Q: The target is the HARP domain of bovine SWI/SNF-related matrix-associated actin-dependent regulator of chromatin subfamily A-like protein 1: VVGSQQGRCIRNGERFQVKIGYNEALIAVFKSLPSRSYDPATKTWNFSMTDYGPLMKAAQRLPGITLQPLE

The starting binder is an antibody Fv, with heavy and light variable domains: VH: QVQLVQSGAEVKKPGSSVKVSCKASGYTFTSALIHWVRQAPGQGLEWIGVINPKKGKTAYNQKFKGRATITADKSTSTAYMELSSLRSEDTAVYYCARDDFDEEYGDSEIDVWGQGTLVTVSS VL: QIQLTQSPSSLSASVGDRVTITCSASSSSYIFYWYQQKPGKAPKAWIYKASNLQSGVPSRFSGSGSGTDYTLTISSLQPEDFATYYCQQDDNGSWTFGGGTKVEIK

Co-folded model of the target and the binder:
């Protein structure tokens, strides 16, 4: 039984963060993006809005992951 | 060897404060977070808060309502947790634990715990 | 704050038995951990990132799960596995622990 990971994007000004459980394949996507940043104190990955389209497109291809788009 | 060595046991009266120390060795003190956790006799584990010693940034369990203060002294590689307005229910073993994060990969291990410090609050 | 419901709170089993401990979170978190604690000792790191065994942990232990539902399994219980096991989650740097599962060997 393989669980599906649900996550969401949260916008903060010119950047957004992705809130989701640890997943190696998704982190590889994050690391491929030029604006990626990781905050160890809050355990969050965040990016410039210019990376939003590419991030959502790449994550869409990952099995077992669903990211809610920004509202 | 990565080690966290804590200060010795304390006996306190209600209404007083206690400050527990956690001295780190065997790694770069500012490269990891330090968490504080307590365990009352016969009870489970309860998170108190965390400090990032690099910047001194902290976060706390809201249950402690500003009674807990976590600090770090980079020059001595020592973290501190001070708990004020002590009550009998604060009697517990207090632990520090290292969060060895990997900033590049977003990985994290909680690999080393201090030996614990018993704080007894009694009249 | 995320709550972790750990089940069972205690169990008694024979050497060689398969033991399963579950932990359910009220919502998803970033990283999930398991600890072993023996009486009078600090907790020991046991499983990190839900399924990765800490160095020195016997291969009879495994962890699984994602999202809100996690399991620690001992495939063949040994006398040295007598301990209390705790789950713990990290949500935006904040920690919550499960209530613990005391494993007793008959």
């Amino acid at each position: 039984v393989v669980g599906s990971q649900q996550g969401r994007c949260i916008r903060n000004g010119e950047r957004f963060q992705v809130k989701i459980g640890y997943n190696e394949a998704l982190i590889a996507v994050f690391k491929s993006l030029p604006s990626r940043s990781y905050d160890p104190a809050t355990k969050t990955w965040n990016f410039s809005m210019t990376d939003y389209g590419p991030l959502m497109k790449a994550a869409q291809r990952l099995p077992g992951i669903t990211l809610q788009p920004l509202e | 060897q990565v080690q966290l060595v804590q200060s010795g046991a304390e006996v306190k009266k209600p209404g007083s404060s206690v400050k527990v120390s956690c001295k780190a060795s065997g790694y770069t003190f500012t490269s990891a977070l330090i968490h504080w956790v307590r365990q009352a006799p016969g009870q489970g584990l309860e998170w108190i808060g965390v400090i990032n010693p690099k910047k001194g940034k902290t976060a706390y369990n809201q249950k402690f309502k500003g009674r807990a203060t976590i600090t770090a002294d980079k020059s001595t590689s020592t973290a501190y947790m001070e708990l004020s307005s002590l009550r009998s229910e604060d009697t517990a073993v207090y632990y520090c634990a290292r969060d060895d994060f990997d900033e590049e990969y977003g990985d994290s291990e909680i690999d080393v715990w201090g030996q614990g410090t018993l704080v007894t609050v009694s009249s | 704050q995320i709550q972790l419901t750990q089940s069972p709170s205690s169990l008694s089993a024979s050497v060689g038995d398969r033991v399963t401990i579950t932990c359910s979170a009220s919502s998803s978190s970033y990283i999930f951990y398991w600890y072993q604690q023996k009486p009078g000792k600090a907790p020991k790191a046991w499983i990190y990132k839900a399924s990765n065994l800490q160095s020195g942990v016997p291969s009879r232990f495994s962890g699984s799960g994602s999202g809100t539902d996690y399991t620690l399994t001992i495939s063949s219980l040994q006398p040295e596995d007598f301990a209390t096991y705790y789950c713990q989650q990290d949500d935006n740097g904040s920690w919550t622990f499960g209530g613990g599962t005391k494993v007793e060997i008959k």

Where do they meet?

A: Numbering sequentially along each chain, heavy D99 and light D90 form salt bridges with target K43. Light Y30, I31 and K49 and heavy D107 gather around target Y22, while heavy F101 and E103 rest on target P40. Heavy E104 pairs with target K31, and light D91 with target K19. All structures and effects on binding here are computed, not measured.

Q: What does G to S at heavy position 106 do?

A: The glycine, in CDR-H3, grazes target Y22, Y38 and W45. The mutant is predicted to bind far worse, so the starting design remains the baseline. No reliable pose emerges to explain why, though a hydroxyl may be poorly satisfied among those rings.

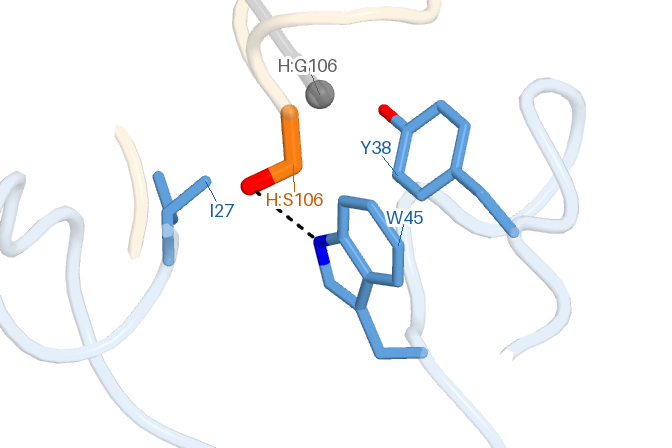
G to S at heavy position 106, with the old residue in gray, the new one in orange, and target I27, Y38 and W45 in blue. Each close-up shows one of several predicted models, with close polar atoms joined by dashes; the discussion ignores those that don't recur across predictions.

Q: And K to Y at light position 49?

A: This CDR-L2 lysine lies against target Y22. The substitution is expected to reduce affinity and is dropped. Tyrosine still meets Y22 and some contacts form elsewhere, but light Y30 loses its backbone hydrogen bond to target Y22 and its packing on target Y22 and K43. The new ring may unseat that neighbor.

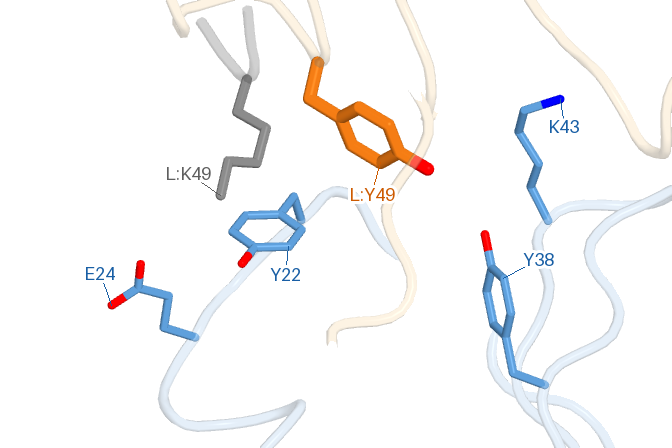
K to Y at light position 49, with target Y22, E24, Y38 and K43.

Q: What about F to Y at heavy position 101?

A: The phenylalanine rests on target P40. The mutant ranks slightly higher and becomes the baseline. Tyrosine preserves the pairing of an aromatic ring with proline, and no new contact accounts for the small gain.

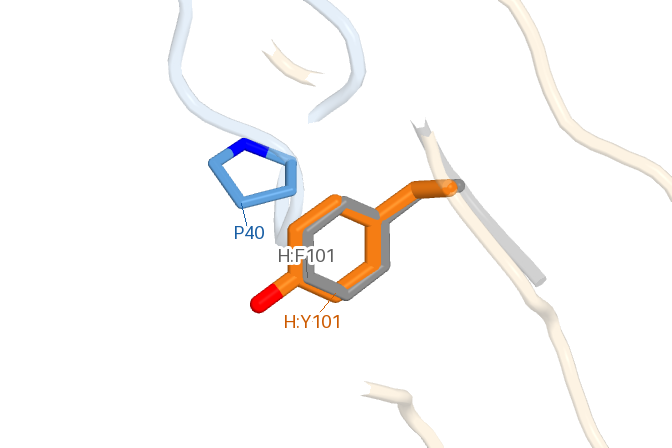
F to Y at heavy position 101, with target P40.

Q: Suppose the light chain takes I to L at position 31, K to Y at 49 and D to Y at 90?

A: Light I31 and K49 contact target Y22, and light D90 pairs with target K43. The combination is computed to be strongly unfavorable and is discarded. Its pose is uncertain. Removing the acid beside K43 is a plausible cause, but light Y49 already ranks lower alone, and the blame cannot be divided.

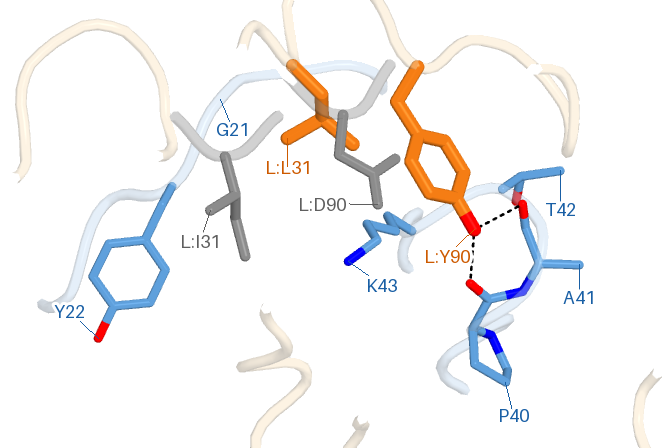
D to Y at light position 90 and I to L at light position 31, with target residues including Y22 and K43.

Q: How does E to D at heavy position 104 fare?

A: The glutamate forms a salt bridge with target K31. The mutant ranks about level, and the baseline stands. The shorter aspartate makes a backbone hydrogen bond with K31 instead. New contacts elsewhere, including a salt bridge from heavy K57 to target D39, may offset the lost charge pair.

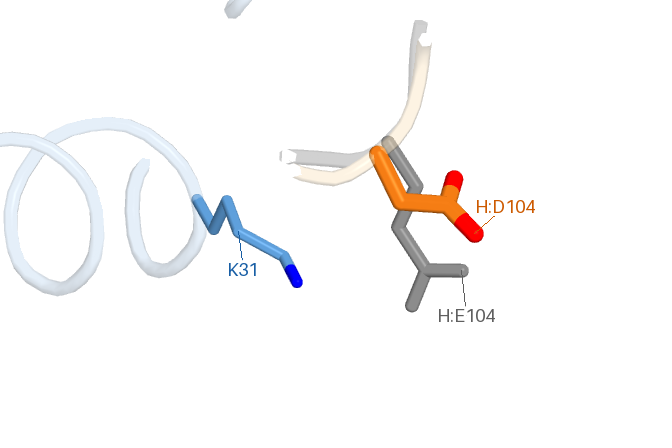
E to D at heavy position 104, with target K31.

Q: And K to R at heavy position 55?

A: This CDR-H2 lysine has no lasting contact with the target. Predicted binding is essentially unchanged, so the substitution is not adopted. Arginine keeps the charge and also stays off the target, which probably explains why.

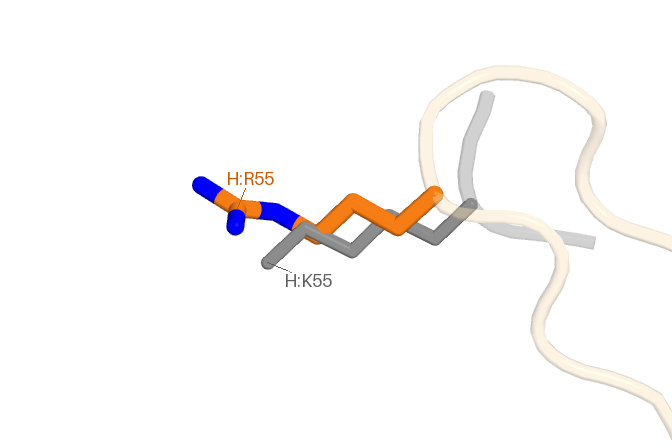
K to R at heavy position 55, with no target residue near enough to draw.

Q: What if K to R at heavy position 55 and E to D at heavy position 104 come with N to F at light position 92?

A: Heavy K55 is free and heavy E104 pairs with target K31, while light N92, in CDR-L3, skims target K19, A41, T42 and T44. This mutant is predicted to bind far better, and all three substitutions enter the baseline.

Light F92 packs against target K19, I20 and K43. Heavy D104 pairs with target R36, heavy R55 stays free, and light D91 loses its salt bridge to target K19. Since each heavy substitution is neutral alone, the ring is the likeliest source of the gain, perhaps by covering isoleucine and the hydrocarbon stems of the lysines. A joint effect remains possible.

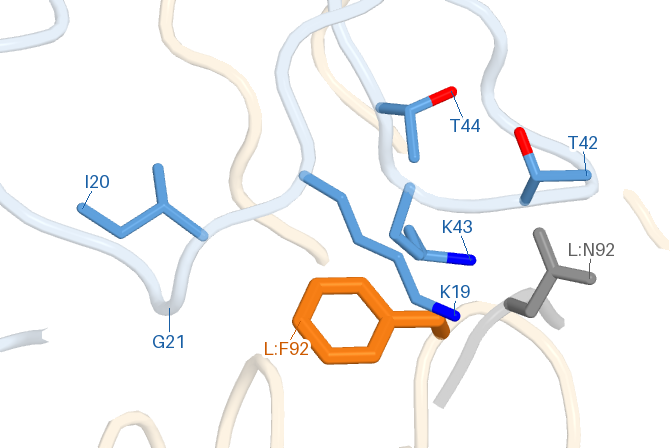
N to F at light position 92, with target residues including K19, I20 and K43.

Q: What comes of Y to L at position 30, D to R at 90 and F to Y at 92, all in the light chain?

A: Light Y30 contacts target G21, Y22, Y38 and K43, with a backbone hydrogen bond to Y22. Light D90 pairs with target K43, and light F92 covers target K19, I20 and K43. The set is expected to hurt greatly and is rejected. It yields no dependable pose. Arginine could repel K43, but the substitutions are not separated here.

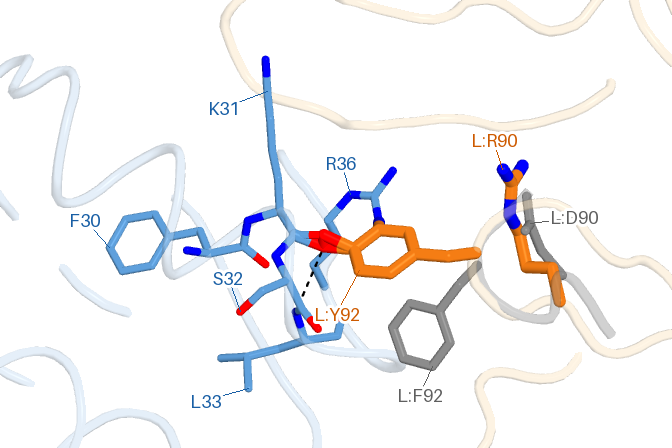
F to Y at light position 92 and D to R at light position 90, with the old binder laid onto the new pose near target F30, K31, S32, L33 and R36.

Q: What about G to M at heavy position 106?

A: In this baseline the glycine makes a backbone hydrogen bond with target Y38. The substitution is computed to be neutral, and glycine stays. Methionine settles against target I27 and Y38, but the salt bridge from heavy D99 to target K43 and the hydrogen bond from light Y30 to target Y22 disappear. Gains and losses may cancel. Because methionine is tolerated, size alone cannot explain the serine result.

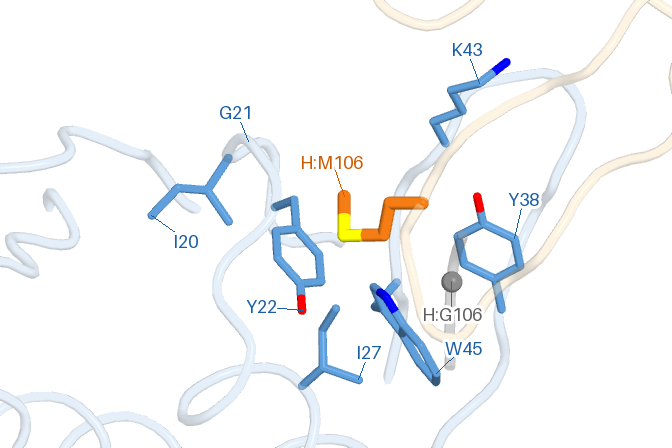
G to M at heavy position 106, with target residues including Y22, I27, Y38 and W45.

Q: And G to D at light position 93?

A: This glycine brushes target A41, T42 and K43. The mutant ranks far lower and is set aside. With no trustworthy pose the cause is open, but there may be little room for a charged side chain against this target turn.

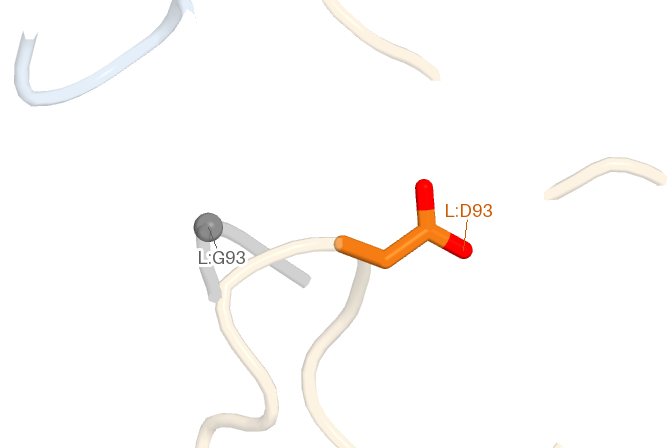
G to D at light position 93, with the old binder laid onto the new pose and no target residue near enough to draw.

Q: What does F to L at light position 92 do?

A: The ring lies across target K19, I20 and K43. Leucine is expected to reduce affinity sharply, so phenylalanine stays. Leucine only grazes target I20, A41, T42 and K43, and light Y30 loses its hold on target Y22 and K43. Hydrophobicity alone seems insufficient without a broad, flat face.

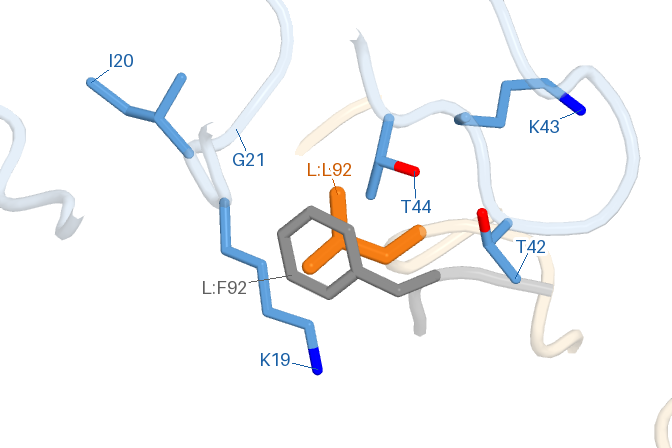
F to L at light position 92, with target residues including K19, I20 and K43.

Q: How about L to V at heavy position 33?

A: This CDR-H1 leucine makes only glancing contact with target P40, A41 and K43. The mutant is predicted to bind much worse and is not kept. Valine packs against P40 and A41, but the pose shifts, breaking the contacts of heavy Y101, G106 and D107 with target P40, Y38 and Y22, respectively. A closer fit here apparently costs CDR-H3 its placement.

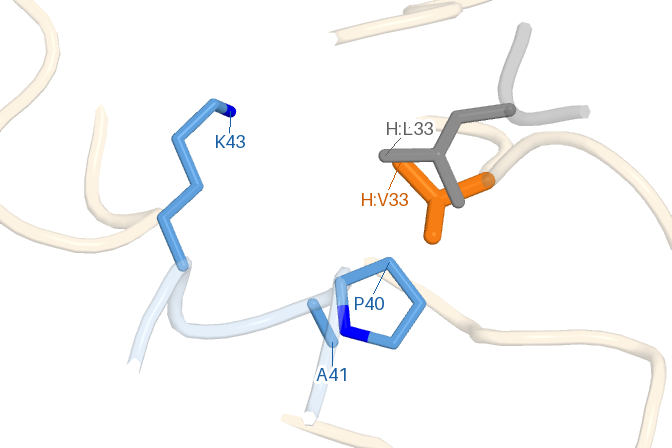
L to V at heavy position 33, with target P40, A41 and K43.

Q: And S to A at light position 29?

A: The serine, in CDR-L1, just reaches target G21. The substitution is expected to help slightly and joins the baseline. Alanine touches G21 just as faintly, so the contacts leave the gain unexplained.

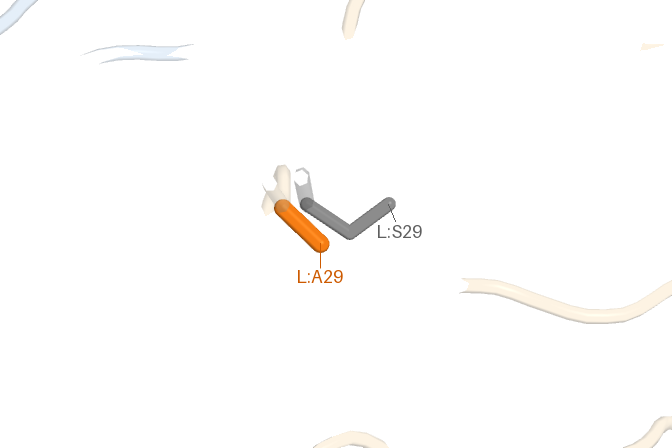
S to A at light position 29, with no target residue near enough to draw.

Q: What happens with D to I at heavy position 107?

A: The aspartate sits against target Y22. The substitution is computed to be unfavorable, and aspartate stays. Isoleucine also meets Y22, but the backbone hydrogen bonds of heavy D104 to target K31 and heavy G106 to target Y38 are lost. Despite new contacts elsewhere, the branched side chain may distort the loop.

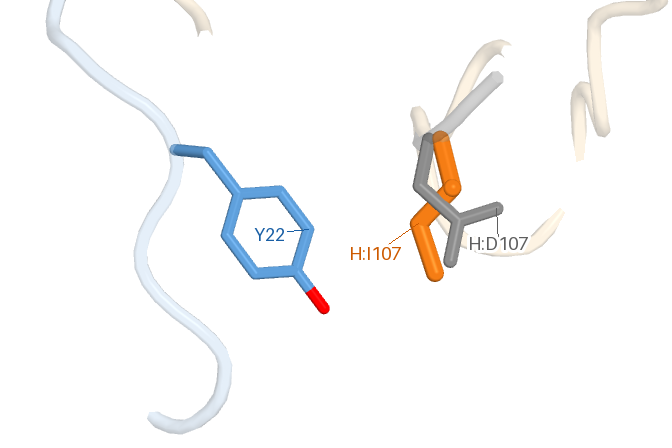
D to I at heavy position 107, with target Y22.

Q: And E to S at heavy position 103?

A: In this baseline the glutamate only skims target Y38 and W45. Predicted affinity hardly moves, and the baseline stands. Serine is similarly peripheral, suggesting that the charge matters little, although heavy G106 loses its hydrogen bond to target Y38.

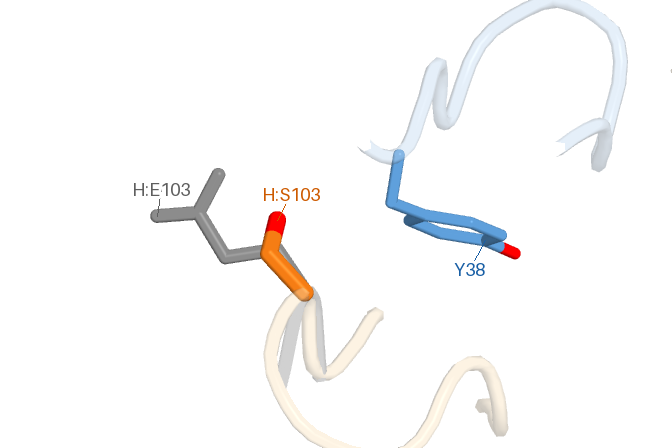
E to S at heavy position 103, with target Y38.

Q: What about F to V at light position 92?

A: Phenylalanine spans target K19, I20 and K43. The mutant ranks far lower and is dropped. Valine rests on target T42 instead, probably being too short to cover the same patch. A restored salt bridge from light D91 to target K19 does not make up the difference.

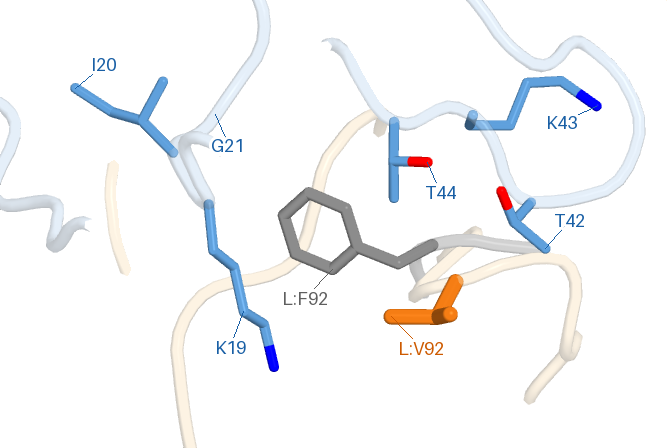
F to V at light position 92, with target residues including K19, I20, T42 and K43.

Q: How does E to L at heavy position 103 compare with the baseline?

A: The glutamate lies at the fringe of target Y38 and W45. Leucine is expected neither to help nor to hurt, and is not carried forward. It reaches target P40, and light Y30 gains contacts with target Y38 and W45. With acidic, small polar and hydrophobic residues ranking alike, this side chain seems to contribute little.

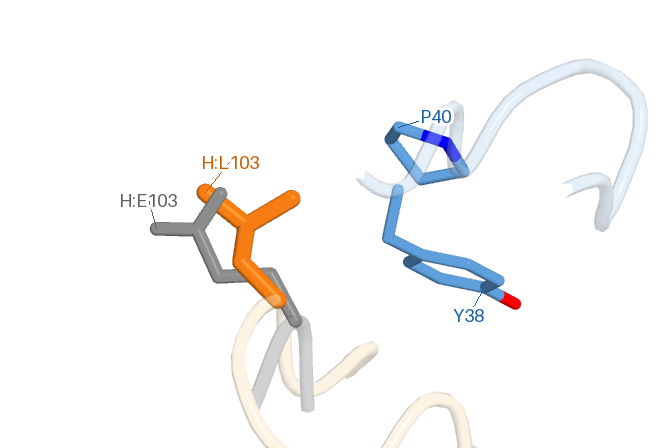
E to L at heavy position 103, with target Y38 and P40.

Q: And D to E at heavy position 99?

A: The aspartate forms a salt bridge with target K43. The mutant is predicted to bind about equally well, so aspartate stays. Glutamate keeps the bridge, suggesting that the flexible lysine accommodates either length of acid.

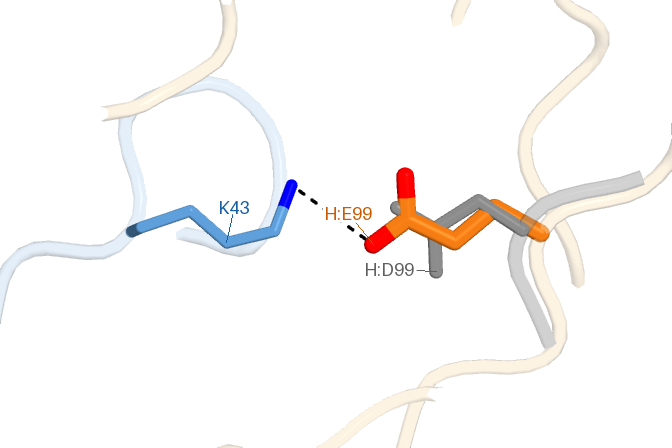
D to E at heavy position 99, with target K43.

Q: What does F to Y at light position 92 do by itself?

A: The phenylalanine contacts target K19, I20 and K43. The mutant ranks slightly lower, and the baseline holds. Tyrosine keeps that packing and adds a hydrogen bond to the backbone of target G21, which may not repay the cost of stripping water from its hydroxyl. So mild a loss suggests that the earlier triple mutant containing it suffers mainly from its substitutions at light positions 30 or 90.

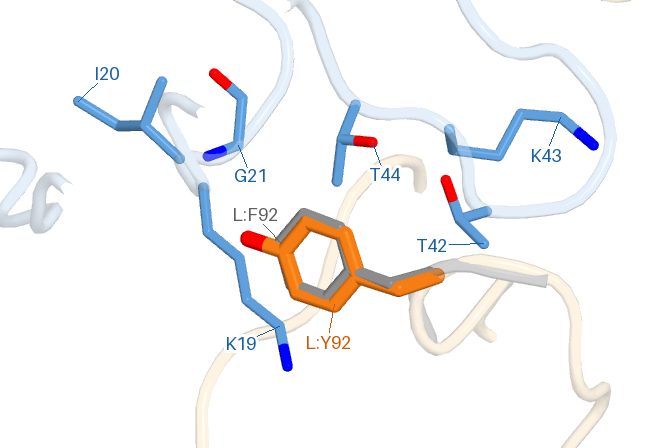
F to Y at light position 92, with target residues including K19, I20, G21 and K43.

Q: Which design ranks highest overall?

A: It is this one: VH: QVQLVQSGAEVKKPGSSVKVSCKASGYTFTSALIHWVRQAPGQGLEWIGVINPKRGKTAYNQKFKGRATITADKSTSTAYMELSSLRSEDTAVYYCARDDYDEDYGDSEIDVWGQGTLVTVSS VL: QIQLTQSPSSLSASVGDRVTITCSASSSAYIFYWYQQKPGKAPKAWIYKASNLQSGVPSRFSGSGSGTDYTLTISSLQPEDFATYYCQQDDFGSWTFGGGTKVEIK

Its heavy chain carries K to R at position 55, F to Y at 101 and E to D at 104. Its light chain carries S to A at position 29 and N to F at 92. It is predicted to bind far better than the start, and its interface is modelled with confidence.

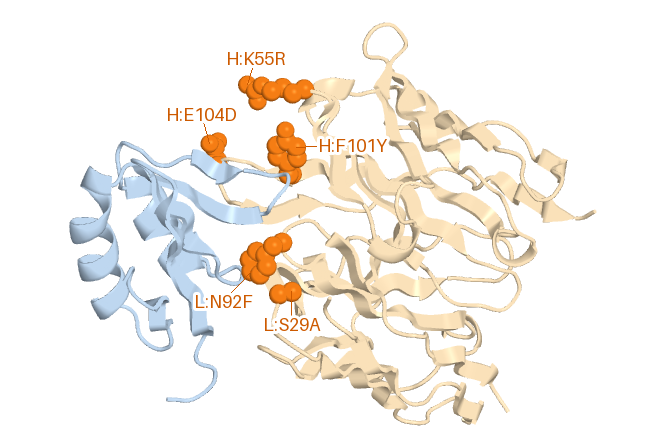
The whole final complex, with the target in pale blue, the binder in pale orange and side chains that differ from the start as orange spheres.

Q: So what does this target want from a binder?

A: Most clearly, the predictions favor an aromatic ring at light position 92, lying over target K19, I20 and K43. Phenylalanine leads, tyrosine is close, and leucine and valine fall far behind.

The favored designs also flank target K43 with acids, using aspartate at light position 90 and either aspartate or glutamate at heavy position 99. They surround target Y22 with light Y30, I31 and K49 and heavy D107, although light positions 30, 31 and 90 are never varied alone. An aromatic ring at heavy position 101, with tyrosine slightly preferred, covers target P40, while heavy D104 and G106 make backbone hydrogen bonds with target K31 and Y38.

Heavy position 103 tolerates varied chemistry, and heavy position 55 accepts either lysine or arginine. The predictions disfavor tyrosine at light position 49 and isoleucine at heavy position 107, both beside target Y22. They weigh more strongly against serine at heavy position 106, valine at heavy position 33 and aspartate at light position 93, so a residue that makes little contact is not necessarily free to change.